Interviewer: The target is a dATP/dGTP diphosphohydrolase MazZ domain-containing protein from Spirochaetota: MSSTDWREKKREEVFESTLRGLQNRRRIDPSFTLEDLQSALNHLYILDGNDWLGRGELGDIVSAATIAAYEHFQNEWEKSLADFEDEAPKTCSKGEA

The starting nanobody, numbered sequentially like the target, is: ELQLVESGGGLVQAGGSLTVSCAASGSSLSSYVVGWSRQAPGKERELVAEISLLGPTNYADTVKGRFTISRDNAKNTLYLQMNSLKPEDTAMYYCAAQAVDVDTGKSIDYWGQGTQVTVSG

Structure prediction before any mutation:
């Protein structure tokens, strides 16, 4: 495989596994709140600028894809609470909030 | 203050299984990004597996499908179950945790001293 394929493949894998994990957490843990998710995401932003020893290039990909999954999950959760009747494909605009 | 102590390393034949543990004290692991890294002689330390703040897990490609990371919050202990072990899994395995320092807004890394895993055969 080319080097480009492994990076994109890993990014997609981490995004999907992370999103699935968050969806499972929300389903099985009634004490899990949107405030908890927002707090965790703020922590992840700070941690993203600081690699663990041994992360290297893989760690950078994992961190970025994890954050992307948390952001996606947060957005979907916030939309469901706002009772926004979203037939609109506005994934790139803050106007939906 | 978070303190991390690894145990459970040892010598195992290729194809075998081993569980390493990381006992934490001073703070709950649920507040951290936690994980395992490993370092073989002459190589750089590499990430093996991690649990994100809210539970999602991630693995290095070299161990995916063979290793399972888990956390027992009641025992404040992190585990790495290693199956189908290969000689290239031989390394010192380090438990690690990363958090935000509330006073500075910067990350703090905590590391254990490591436990040796040696896979023969």
């Amino acid at each position: 495989m080319s080097s480009t394929d492994w990076r994109e493949k890993k990014r997609e894998e981490v995004f999907e596994s992370t999103l699935r994990g968050l969806q499972n957490r929300r389903r099985i843990d009634p004490s899990f709140t949107l405030e908890d998710l927002q707090s965790a995401l703020n922590h992840l932003y700070i941690l993203d600028g600081n690699d663990w020893l041994g992360r290297g290039e893989l760690g950078d990909i994992v961190s970025a894809a994890t954050i992307a999954a948390y952001e996606h999950f947060q957005n979907e959760w916030e939309k469901s609470l706002a009772d926004f009747e979203d037939e609109a494909p506005k994934t790139c605009s803050k106007g939906e909030a | 203050e978070l303190q991390l102590v690894e145990s459970g390393g040892g010598l195992v034949q290729a194809g075998g299984s081993l569980t390493v543990s990381c006992a934490a004290s001073g703070s709950s692991l649920s507040s951290y990004v936690v994980g395992w890294s490993r370092q073989a002689p002459g190589k750089e330390r590499e990430l093996v597996a991690e649990i994100s703040l809210l539970g999602p897990t991630n693995y290095a490609d070299t161990v995916k499908g063979r290793f399972t990371i888990s956390r027992d919050n009641a025992k404040n202990t992190l585990y790495l179950q290693m199956n189908s072990l290969k000689p290239e899994d031989t390394a010192m395995y380090y438990c690690a945790a990363q958090a935000v320092d509330v006073d500075t807004g910067k990350s703090i890394d905590y590391w254990g001293q490591g436990t040796q895993v040696t896979v023969s055969g």

Designer: The structures are modelled, so every effect on binding is a prediction rather than a measurement.

Interviewer: The first trial is L54D. In CDR2, binder L54 rests against target L22, F32, L37, A40 and Y70, with backbone hydrogen bonds to R25 and Y70. Is complex formation favoured or disfavoured?

Designer: Disfavoured, by prediction, so the start remains the parent. The variant has no reliable pose, probably because burying a charge in this hydrophobic pocket is costly.

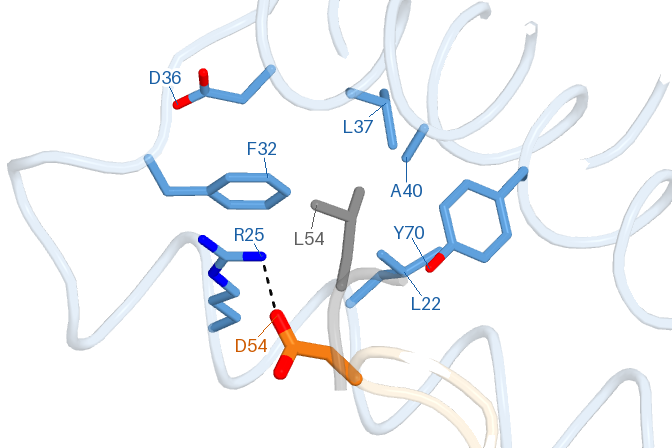
L54D beside target L22, F32, L37 and Y70, with the old side chain gray, the new one orange and target residues blue. Throughout, dashed lines are the polar contacts of just the one model drawn; a bond that most other predictions lack is treated as absent in the text.

Interviewer: Binder A99, in CDR3, only grazes target L47. With A99G, would binding suffer?

Designer: No, predicted binding improves greatly, and this becomes the parent. Glycine also just grazes target L47, while binder S37 gains a hydrogen bond to the backbone of target L53. Glycine's backbone freedom may let the loop settle better.

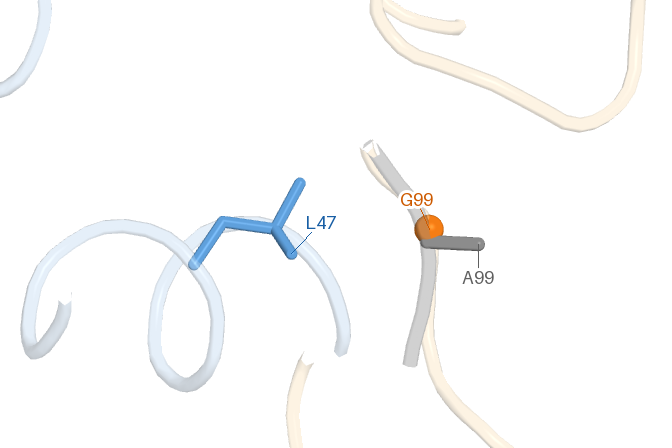
A99G beside target L47.

Interviewer: Assume L53D, where the binder's CDR2 leucine lies against target A40 and L44. Is binding predicted to drop?

Designer: Yes, sharply, and leucine stays. No dependable pose emerges. That nonpolar patch of helix probably offers nothing to compensate for stripping water from a carboxylate.

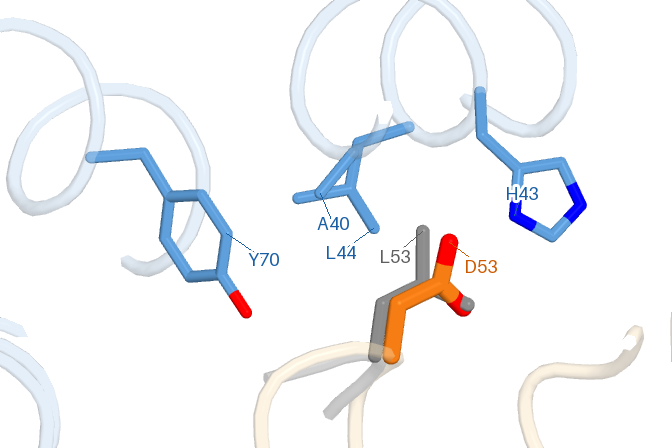
L53D beside target A40 and L44.

Interviewer: L54F replaces the binder leucine in the pocket around target L22, F32 and L37. Does the variant hold on as well as before?

Designer: No, it is predicted to hold far less well, so leucine stays. The ring meets target R25, F32, D36 and A40, leaving L22, L37 and Y70, and the backbone bond to Y70 passes to binder L53. The altered seating may matter, but contacts alone don't settle the cause.

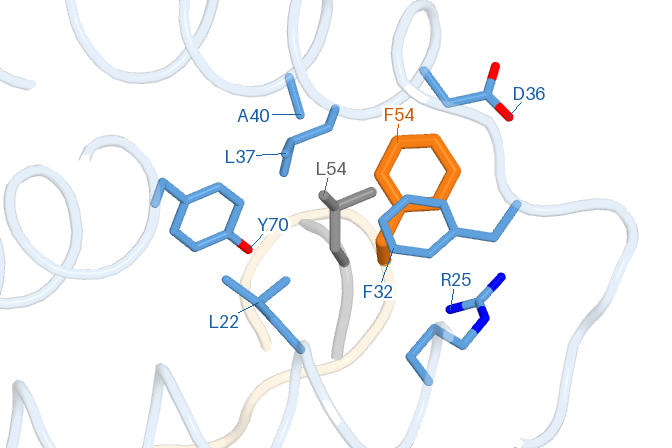
L54F beside target R25, F32, D36 and A40.

Interviewer: Binder G99 scarcely reaches target L47. Claim: G99R binds better than the parent. Agree or disagree?

Designer: Disagree; predicted binding is worse, and glycine stays. Arginine also scarcely reaches target L47, although binder V100 gains contact with it. Lost backbone freedom is a plausible cause.

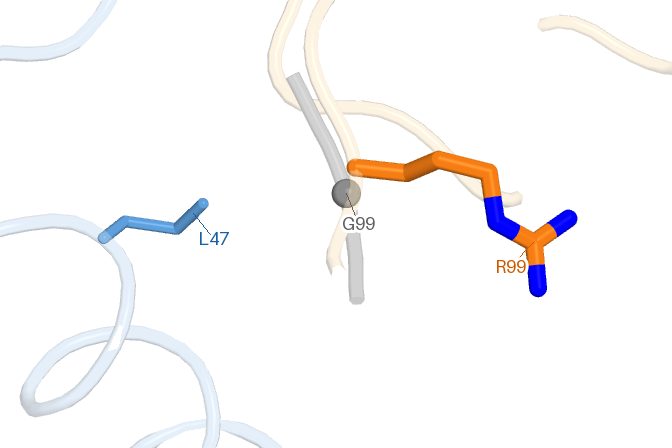
G99R beside target L47.

Interviewer: In CDR3, binder V100 sits against target H43 and I46. Does V100W make a weaker binder?

Designer: Yes, weaker in the prediction, so valine stays. Tryptophan keeps target H43 but loses I46, suggesting that the compact valine fits this helix surface better.

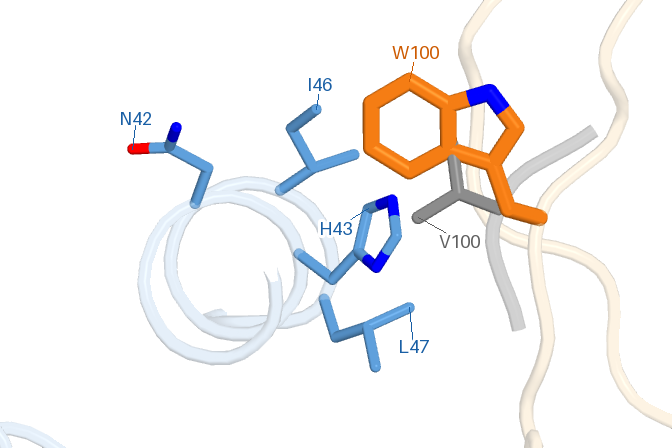
V100W beside target H43 and I46.

Interviewer: Binder Q98, also in CDR3, leans on target L47 and W52. Does Q98V favour or disfavour the complex?

Designer: Neither; predicted binding is about the same, and the parent stands. Valine touches the same residues, so packing may matter more here than the amide.

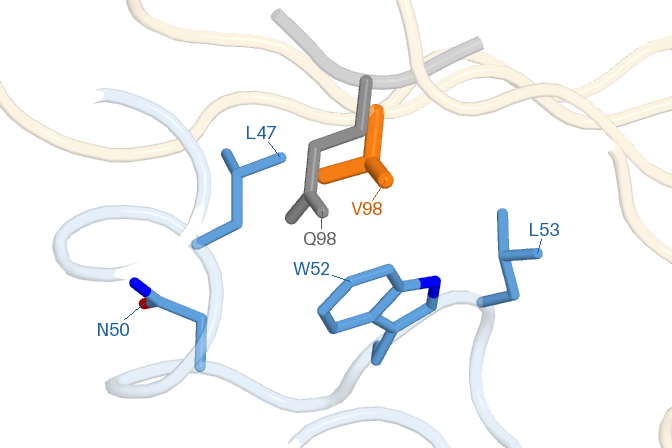
Q98V beside target L47 and W52.

Interviewer: In the parent, CDR2 residue E50 contacts target V62. If E50A were made, would binding suffer?

Designer: Yes, it is expected to suffer, so glutamate stays. Alanine loses target V62 and only brushes target L53. Binder Q98 gains a hydrogen bond to the backbone of target D51, which apparently doesn't make up for the shorter reach.

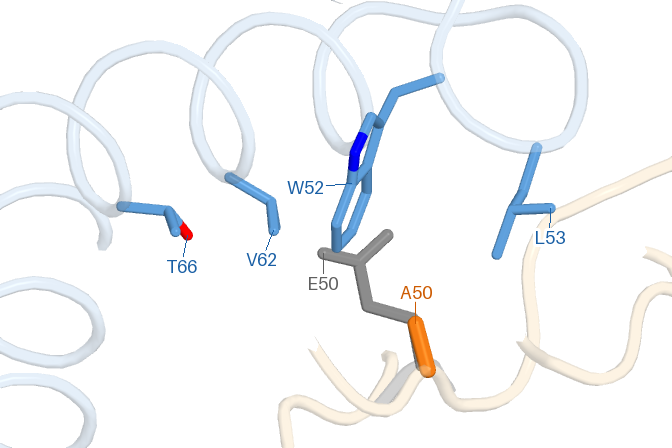
E50A beside target L53 and V62.

Interviewer: Binder P56, in CDR2, nestles against target T18, G21 and L22. Assuming P56L, is binding predicted to drop?

Designer: Yes, steeply, and proline stays. The variant cannot be placed with confidence. Proline probably both shapes the loop and fits the shallow space over target G21.

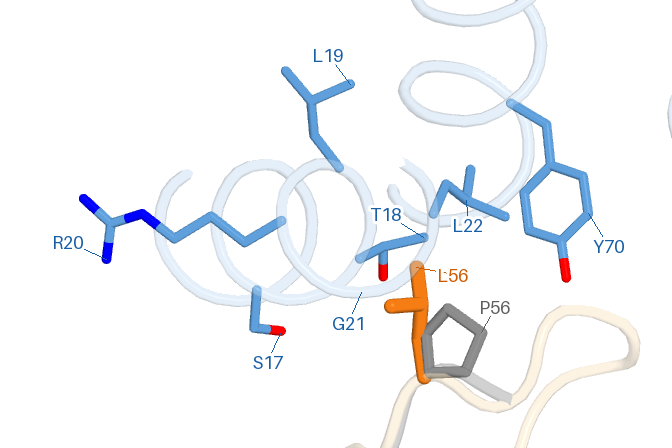
P56L, laid onto the earlier design's pose, beside target T18, G21 and L22.

Interviewer: Binder N58, in CDR2, touches target V14 and V62 and hydrogen-bonds to S17. Does N58F hold on as well as before?

Designer: Yes, and it is predicted to hold better, joining A99G in the parent. Phenylalanine gives up the S17 bond but contacts target K10, V14, L58 and V62. Binder R45 gains contact with target L53, and binder D109 bonds to target N50. Binder S37 and Y59 lose their hydrogen bonds, and binder K64 its packing against target E13. Covering a largely hydrophobic patch probably outweighs those losses.

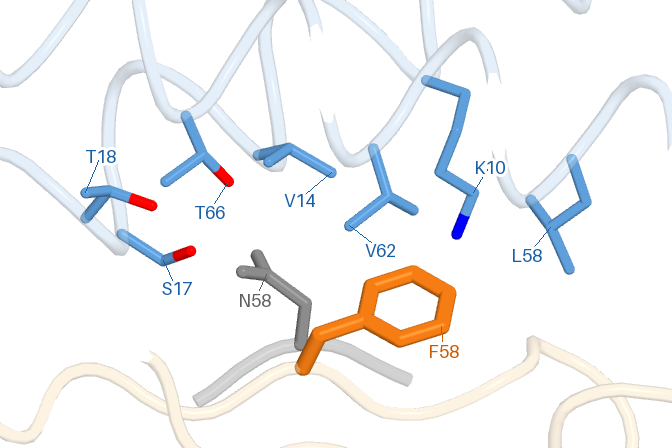
N58F beside target K10, V14, L58 and V62.

Interviewer: Binder S52, in CDR2, hydrogen-bonds to target Y70. Would you agree that S52R binds better than the parent?

Designer: I disagree; it is computed to bind far worse, so serine stays. Arginine bonds to target T66 instead. Despite gains such as a salt bridge from binder E50 to target R55, binder L54 loses its backbone bond to target Y70 and binder P56 leaves target G21. The long side chain seems to displace the loop.

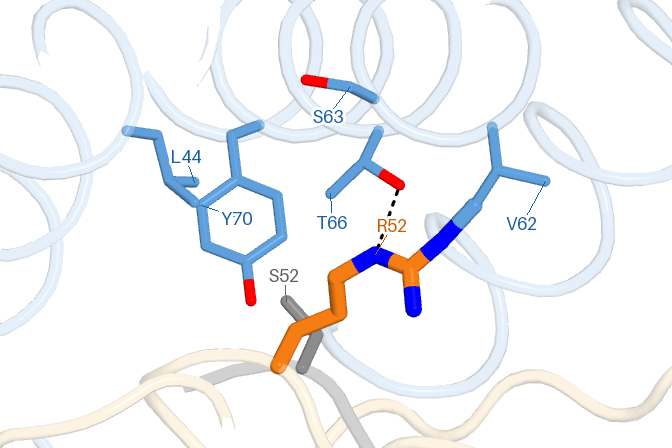
S52R beside target T66 and Y70.

Interviewer: P56Y replaces the binder proline over target T18, G21 and L22. Could you tell me whether that weakens binding?

Designer: Yes, predicted binding is much weaker, and proline stays. Tyrosine merely skims target T18. Some contacts form elsewhere, but binder S52 loses target Y70, and binder L54 loses target R25 and L37. The ring probably pushes CDR2 out of position.

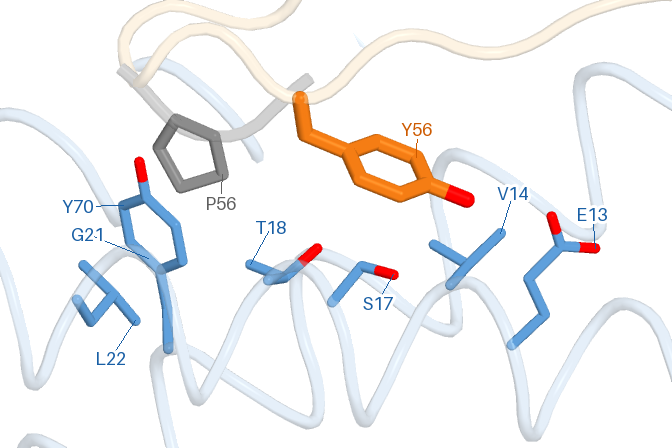
P56Y beside target T18, G21 and L22.

Interviewer: Binder S107, in CDR3, touches target L47 and N50 and hydrogen-bonds to the latter. Is complex formation favoured or disfavoured by S107A?

Designer: Favoured, in the prediction, so the substitution is carried into the parent. Alanine keeps both contacts without the hydrogen bond. Perhaps that bond doesn't repay the cost of taking the hydroxyl out of water.

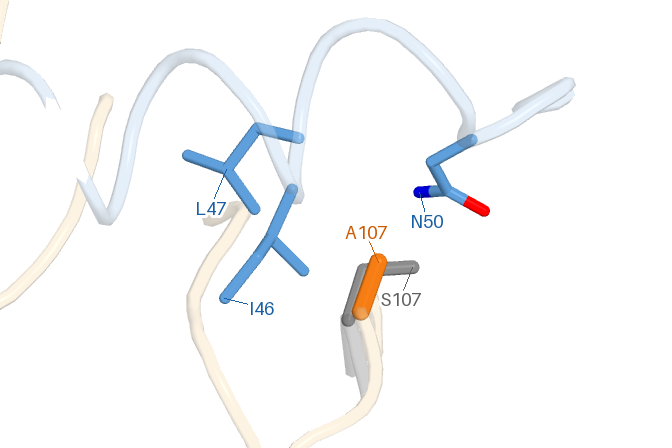
S107A beside target L47 and N50.

Interviewer: Next door, binder K106 only brushes target I46. Would binding suffer with K106V?

Designer: No, it is expected to hold roughly steady, and the parent keeps lysine. Valine makes the same glancing contact, so this position probably contributes little.

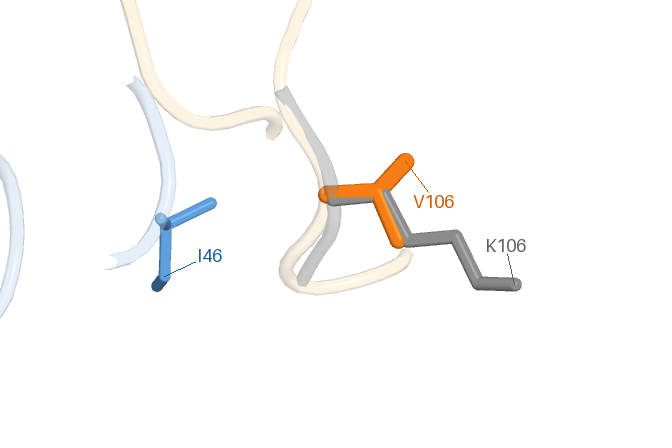
K106V beside target I46.

Interviewer: Suppose P56F is introduced, again where the binder meets target T18, G21 and L22. Is binding predicted to drop?

Designer: Yes, by a lot, so proline stays. Phenylalanine retains target G21 and L22. Despite new contacts elsewhere, binder S52 loses its bond to target Y70, and binder L54 loses target L22 and L37. Bulk here again appears to unseat the neighbours.

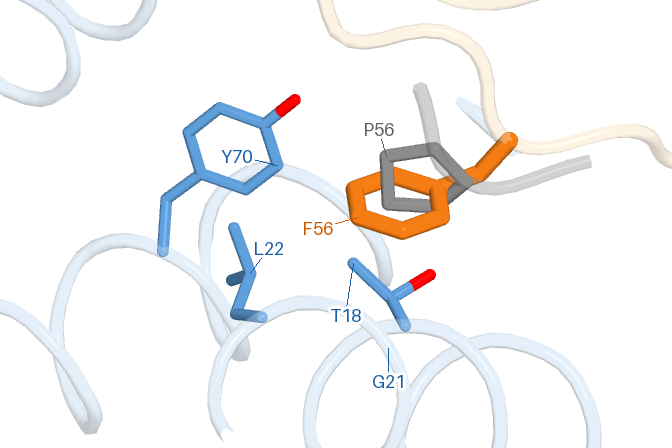
P56F beside target T18, G21, L22 and Y70.

Interviewer: Binder L54 occupies the pocket of target L22, F32, L37, A40 and Y70. Does L54Y hold on as well as the parent?

Designer: Yes, about as well by prediction, though leucine is kept. Tyrosine contacts target R25, F32, D36 and A40, just as phenylalanine does, so those contacts don't explain their different outcomes. The parents differ too, which prevents crediting the hydroxyl.

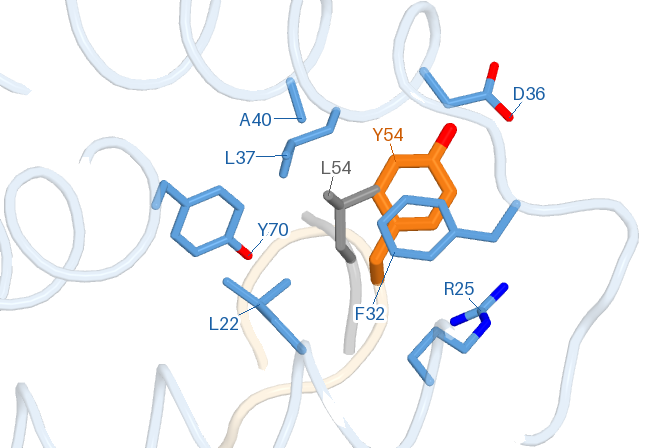
L54Y beside target R25, F32, D36 and A40.

Interviewer: S52Q replaces the binder serine bonded to target Y70. Claim: it improves on the parent. Agree or disagree?

Designer: Disagree; modelled binding is far worse, and serine stays. Glutamine lies against target T66. Binder L54 loses its backbone bond to target Y70, while binder V33 and F58 lose target L47 and L58 respectively. The site seems to need a short side chain.

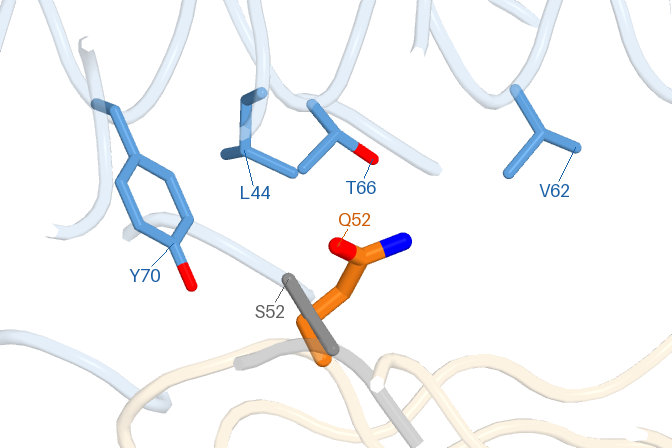
S52Q beside target T66 and Y70.

Interviewer: Binder G99 has only its faint contact with target L47. Does G99D make a weaker binder?

Designer: Yes, far weaker by prediction, so glycine stays. There is no trustworthy pose to interpret. With alanine and arginine also trailing glycine, loop conformation is a likelier explanation than direct contact.

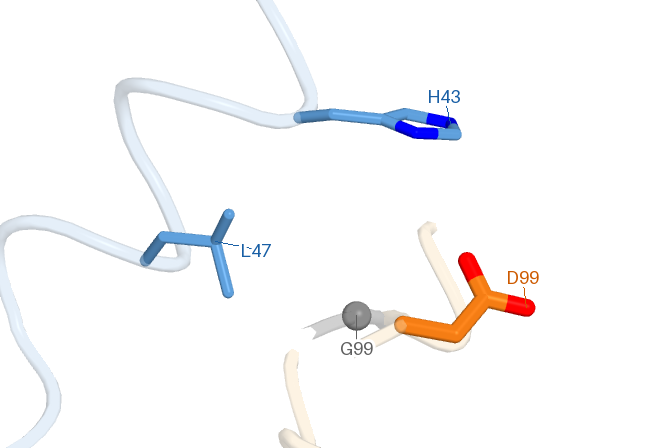
G99D beside target H43 and L47.

Interviewer: Which design is best overall?

Designer: A99G+N58F+S107A, which has a confidently modelled interface and is predicted to bind far better than the start: ELQLVESGGGLVQAGGSLTVSCAASGSSLSSYVVGWSRQAPGKERELVAEISLLGPTFYADTVKGRFTISRDNAKNTLYLQMNSLKPEDTAMYYCAAQGVDVDTGKAIDYWGQGTQVTVSG

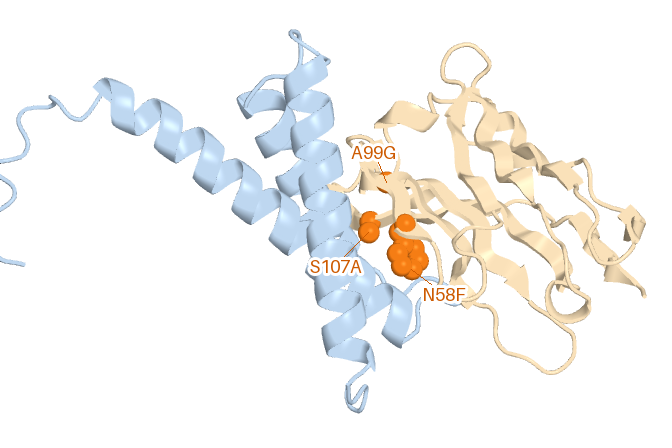
The final complex, with the target pale blue, the binder pale orange and side chains that differ from the start as orange spheres.

Interviewer: What does this target want from a binder?

Designer: The predictions favour a closely fitted CDR2. That means a small hydrogen-bonding serine at binder position 52 for target Y70, leucine at 53 against target A40 and L44, and leucine at 54 in the hydrophobic pocket, where tyrosine is also tolerated. They favour proline at 56 over target G21, phenylalanine at 58 across target V14, L58 and V62, and glutamate over alanine at 50.

In the binder's CDR3, which lies along target H43 to W52, they favour modest side chains: glycine at 99, valine at 100 and alanine at 107. Positions 98 and 106 accept valine with little change.

They disfavour aspartate at binder positions 53, 54 and 99, long side chains at 52 and bulky replacements for P56, along with phenylalanine at 54, arginine at 99 and tryptophan at 100.